# Minibinder variants against a rubrerythrin-domain protein

The target is a rubrerythrin diiron-binding domain-containing protein from Thermotogota.

Target sequence: MFSAHEILDIALNIEVEGFKFYREMADKAKDESTRSTFKFLAAQEEEHMVTFRTLLKKFEDEAQDLLNWDEATEYLKTLSEHKVFPDAKTLEEMFKDSTPEEVIKYAIEREKDTVIFYYELLDMLRDYEAKEAVNKIIKEEKKHVVILRELL

Starting binder sequence: MSIYEIHYQMLQIIYRRLRRRSNGPLMREAERLYRRAERLYNQFQRERARNGSPSERTLVAFLETLIELALQLLRVIEELRRAAQ

In silico complex, binder last:
Amino acid sequence: MFSAHEILDIALNIEVEGFKFYREMADKAKDESTRSTFKFLAAQEEEHMVTFRTLLKKFEDEAQDLLNWDEATEYLKTLSEHKVFPDAKTLEEMFKDSTPEEVIKYAIEREKDTVIFYYELLDMLRDYEAKEAVNKIIKEEKKHVVILRELL
Amino acid sequence: MSIYEIHYQMLQIIYRRLRRRSNGPLMREAERLYRRAERLYNQFQRERARNGSPSERTLVAFLETLIELALQLLRVIEELRRAAQ
């Protein structure tokens, strides 16, 4: 349904937003250990940005506008049935508290979502070098979950 | 980037593909919803930059609009499938 170029572009946007997020968290951190951790995470997200920009250049002419009606239909049904998006009650709970602990828990969930998405990217890539680059990033993103949990 | 923003970008891809294939009333309604989603996403980003997070009101409106857009794009796909039979 989606081309490798389209999914790689989304991956780059994920890393850009992750870099901005961790940089802001580092700027706001009150103790050095936490600040150093967020600076490290931001630096890794920046390295991933470079990797995805390089991959995008490699696949810049791959985009094929083929519409698979069955796949598009199933995806759109899943979104419309709230299977991906939280309901109003879950959203209310997400906004009840903005403690440092809740910000870290939010970051952990975003890292997990990123890992899941990058495994889907691996299945779309045919190129060995590209798959190895994405595999390395996945391993680093999994370590980000562990690093963030240790801040709790 | 949150899972919501990832799915917004995926919906944008589907929208652009359908826009090339359809220009009727159902697609014009999808365009209206797409532009509303775009405005809400811009507001979402401004609130996050200013406050560290979007407001609940903005996030709820954004997600509701994405659901409406997904439903409308389904109607466009159904129309195109019927026309191809």

All structures and binding outcomes here are computed predictions, and none has been measured.

Trial 1. R48Q, in binder helix 2, is made on the starting design, which is the template until a variant outranks it. R48 forms a salt bridge with target E17 but lies near the like-charged target R110. The variant's predicted grip on the target neither tightens nor loosens, and the template stays. Q48 only grazes target Y106. Losing an attraction and a repulsion together may leave little net change.

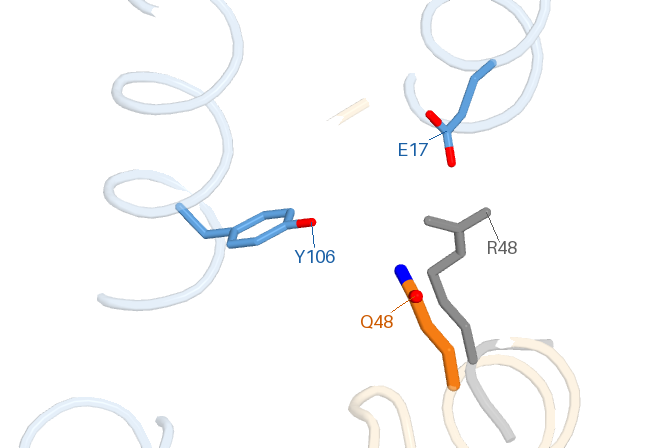
R48Q beside target E17 and Y106, with the old side chain in gray, the new one in orange and target residues in blue. In every panel, a dashed line is a polar contact in that particular model; a bond that most other predictions lack is treated as absent in the text.

Trial 2. I13N changes a helix 1 isoleucine that rests against target F2 and E6. Applied to the template, it yields a far looser predicted binder and is dropped. N13 cannot be placed with confidence, so its contacts are unknown. A polar amide is probably a poor substitute for a branched hydrocarbon against the F2 ring.

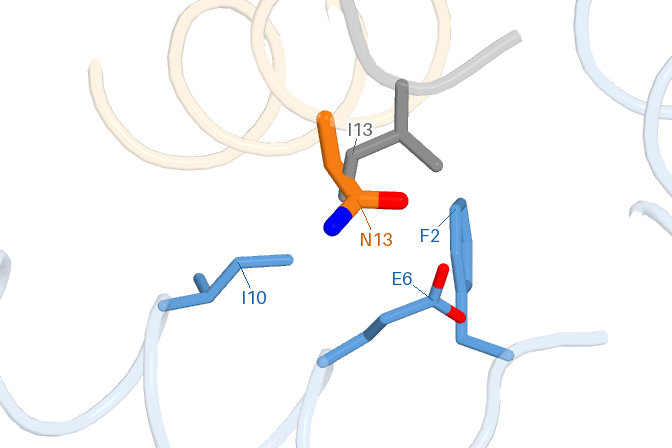
I13N with target F2, E6 and I10.

Trial 3. L71F replaces a helix 3 leucine that lies against target S80. Predicted affinity is at parity with the template, which keeps L71. F71 makes only glancing contact with S80, so the larger ring seems to find no extra surface to cover.

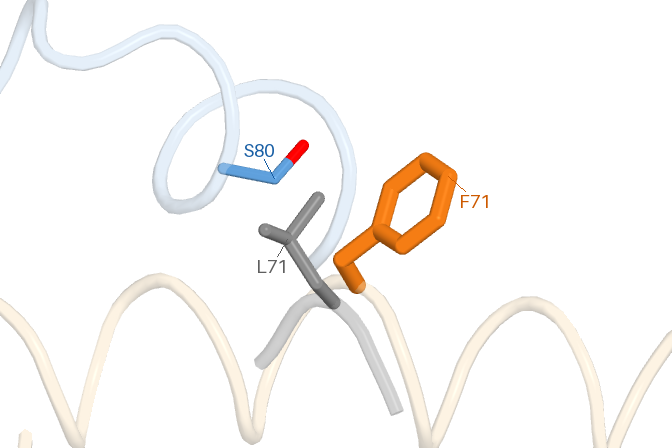
L71F next to target S80.

Trial 4. S55D alters a loop serine that just brushes target F95. The modelled grip is about as firm as before, and the mutation is not kept. D55 has no lasting target contact, which suggests that its charge sits in solvent.

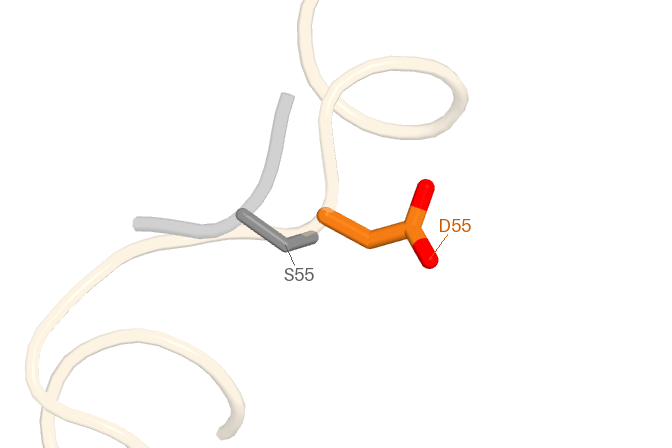
S55D, with no target residue near enough to draw.

Trial 5. R20N replaces a helix 1 arginine that has no stable partner on the target. It yields a binder predicted to be equivalent to the template, so R20 stays. N20 finds no partner either, and the position appears to contribute little to the interface.

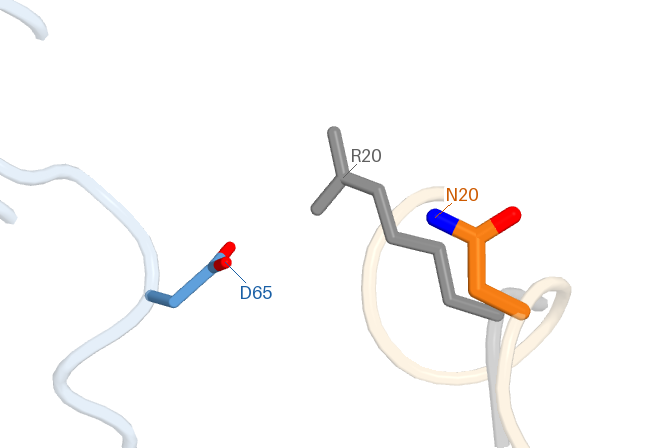
R20N near target D65.

Trial 6. S53I changes a serine in the loop between helices 2 and 3 that makes no persistent target contact. The variant shows a predicted affinity gain and becomes the template. I53 nestles against target F95, S98, V103 and Y106, and burying this largely hydrophobic patch is the likely benefit. Elsewhere, binder M10 reaches target F117, binder Q45 hydrogen-bonds to target E17, and the backbone of binder A49 bonds to target K28, while binder Y4 leaves target M94.

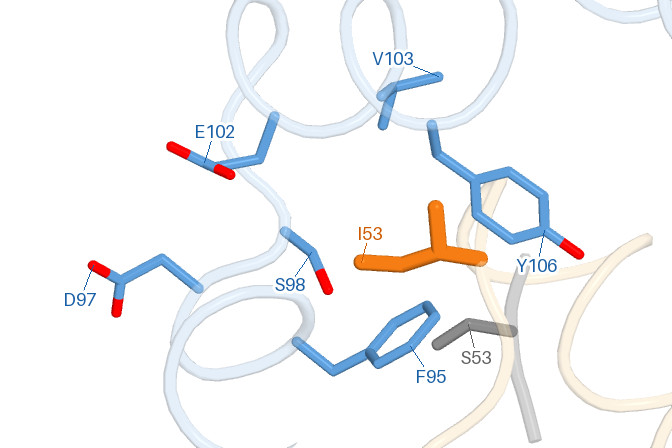
S53I among target F95, S98, E102, V103 and Y106.

Trial 7. R81N shortens a helix 3 arginine that lies on target W69 and forms a salt bridge with target D70. The predicted grip loosens, and the template keeps R81. N81 scarcely reaches W69, the salt bridge is gone, and binder L80 also loses W69. The short, neutral side chain apparently replaces neither the reach nor the charge of arginine.

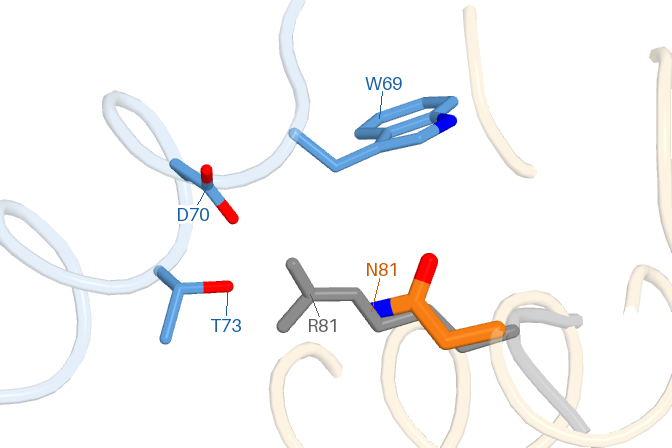
R81N with target W69, D70 and T73.

Trial 8. R81W exchanges the same arginine, the partner of target W69 and D70, for a large aromatic residue. It yields a looser binder in the prediction and is set aside. W81 settles on no target residue. Together with R81N, this suggests that the site rewards a long, flexible, positive side chain, and that bulk alone is insufficient.

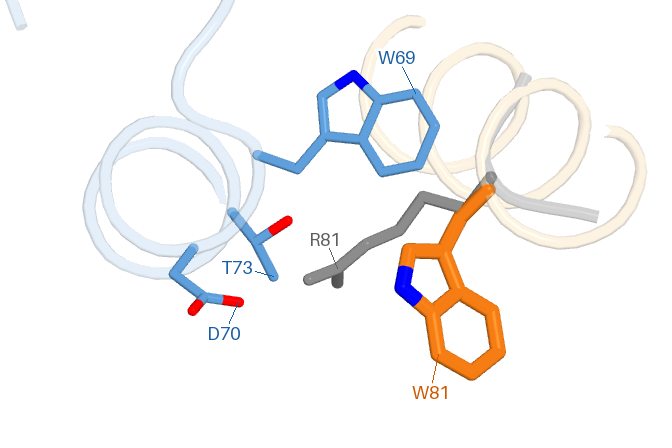
R81W with target W69, D70 and T73.

Trial 9. Q45R replaces the helix 2 glutamine that hydrogen-bonds to target E17. Predicted affinity stays level, and the template is unchanged. R45 forms a salt bridge with E17 but also approaches target K20, whose positive charge may cancel the benefit.

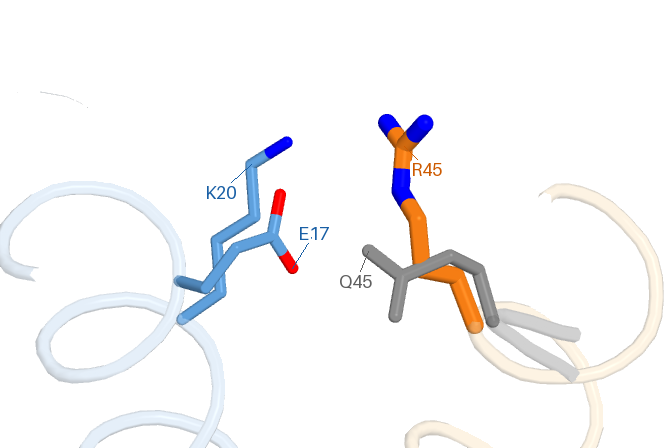
Q45R beside target E17 and K20.

Trial 10. E56L changes a helix 3 glutamate that touches the like-charged target E92. The computed grip is neither tighter nor looser, so E56 remains. L56 removes the repulsion and rests on target L91 and E92, but binder L63 loses its contact with L91. One hydrophobic contact may simply be traded for another.

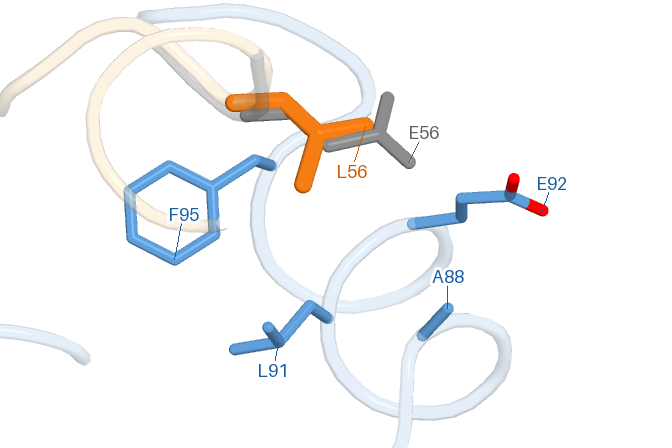
E56L with target A88, L91, E92 and F95.

Trial 11. L11F enlarges a helix 1 leucine that sits against target L79. The resulting binder is expected to hold the target more loosely and is dropped. F11 touches target L76 as well as L79, and binder R17 and A70 also gain contacts. However, binder M1 loses target N13 and I14, and binder I67 loses target F85. The ring may be shifting how the helices sit on the target.

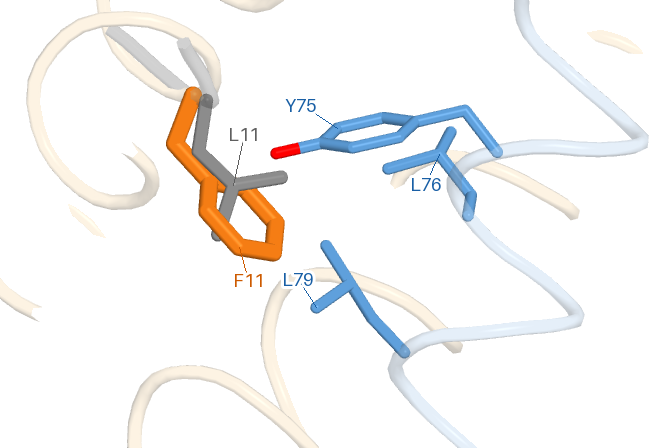
L11F against target Y75, L76 and L79.

Trial 12. M10K replaces a helix 1 methionine that contacts target F2, Y75 and F117. The result is a gain in predicted affinity, and the template becomes S53I+M10K. K10 keeps these aromatic contacts and adds a salt bridge to target E120, while binder M1 gains a backbone hydrogen bond to target T114. Lysine probably suits the site because its hydrocarbon stem stands in for methionine while its charged tip reaches the acid.

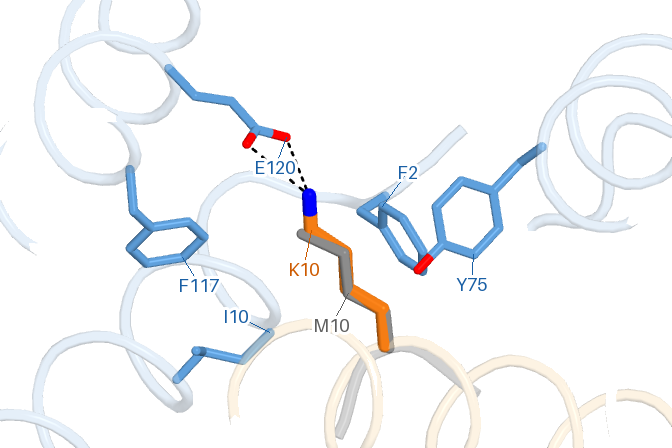
M10K among target F2, I10, Y75, F117 and E120.

Trial 13. R48Q is now made on S53I+M10K. Here R48 still pairs with target E17 near target R110, and it also leans on target F21 and Y106. The predicted grip tightens, and the mutation joins the template. Q48 keeps both aromatic contacts, hydrogen-bonds to Y106, and sheds the repulsion along with the salt bridge. The same mutation makes no clear difference in trial 1, so the intervening changes may have positioned this part of the binder to use a glutamine.

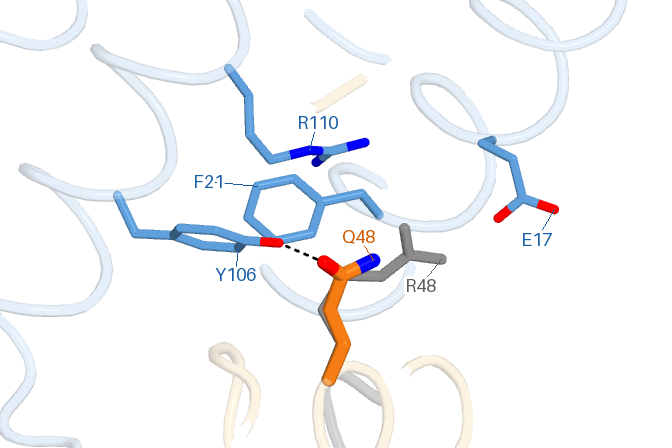
R48Q with target E17, F21, Y106 and R110.

Trial 14. L63G removes a helix 3 side chain that contacts target F85 and L91. Applied to the template, it yields a tighter predicted binder and is carried forward. G63 hardly meets F85. Binder M1 moves from target I14, E17 and T114 to target P86 and Y106, making a backbone hydrogen bond with Y106. Glycine usually costs both packing and helix stability, and the local contacts do not explain the gain. The freed space may let the binder's N-terminus settle differently.

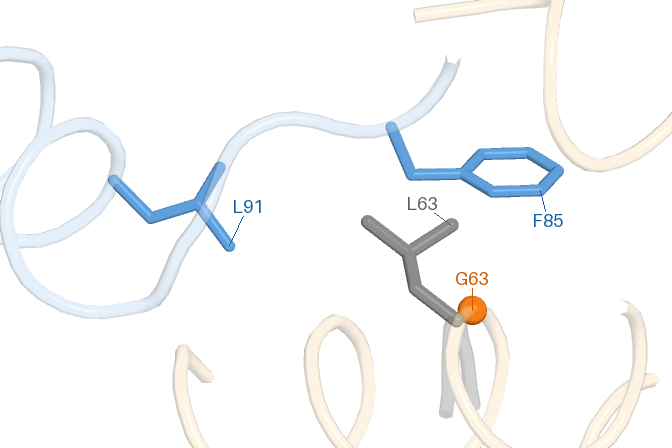
L63G beside target F85 and L91.

Trial 15. Y4F takes the hydroxyl off a helix 1 tyrosine that lies against target F85. The variant is at parity in predicted affinity, and Y4 stays. F4 keeps F85 and adds target P86, while binder I3 and H7 pick up target V84. The hydroxyl seems dispensable, and the added contacts bring no evident advantage.

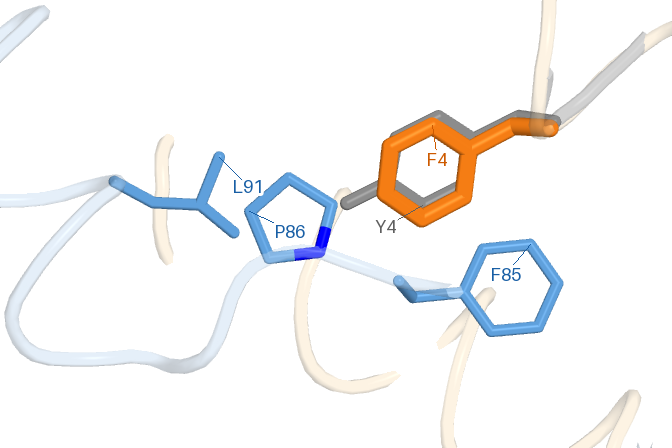
Y4F with target F85, P86 and L91.

Trial 16. Q9L changes a helix 1 glutamine that touches target I10 and N13 and hydrogen-bonds to the latter. The modelled grip holds steady, and the template keeps Q9. L9 touches the same residues without the hydrogen bond, so added hydrophobic contact may offset that loss.

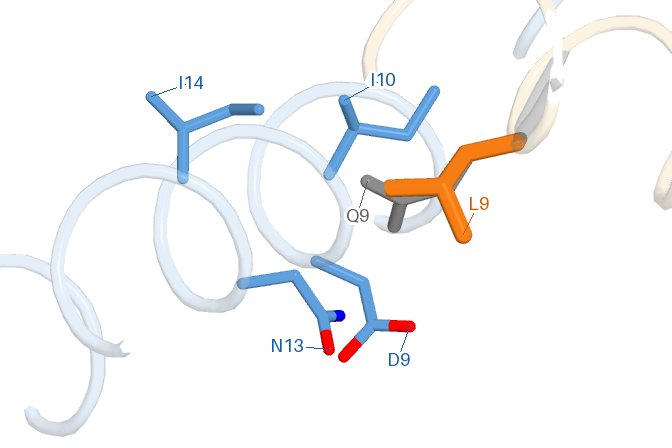
Q9L near target D9, I10, N13 and I14.

The best design overall is M10K+R48Q+S53I+L63G. It ranks far above the starting design in predicted binding, and its interface is modelled with confidence.

Final binder sequence: MSIYEIHYQKLQIIYRRLRRRSNGPLMREAERLYRRAERLYNQFQREQARNGIPSERTLVAFGETLIELALQLLRVIEELRRAAQ

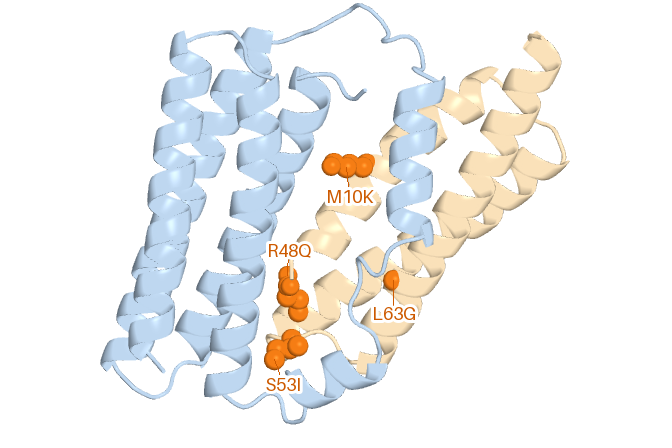
The whole final complex, with the target in pale blue, the binder in pale orange and the side chains that differ from the start as orange spheres.

The predictions favor a binder that lays helices 1 and 3 along the target's hydrophobic surface. In helix 1, I6, H7, L11, I13 and I14 cover target F2, Y75, L76, L79 and F117. In helix 3, L66, I67, L73, L74, I77 and L80 run from target F85 to target W69. Long positive side chains are favored where an acid borders aromatic residues, as with binder K10 at target E120 and binder R81 at target D70.

Around target Y106, the predictions favor a hydrophobic isoleucine at binder position 53 and, once I53 and K10 are present, a neutral hydrogen-bonding glutamine at 48. In that setting glycine is preferred to leucine at 63, for uncertain reasons. Binder positions 4, 9, 20, 45, 55, 56 and 71 each tolerate the one replacement tried. The predictions argue against a small polar residue at 13, a bulky ring at 11, and giving up the arginine at 81.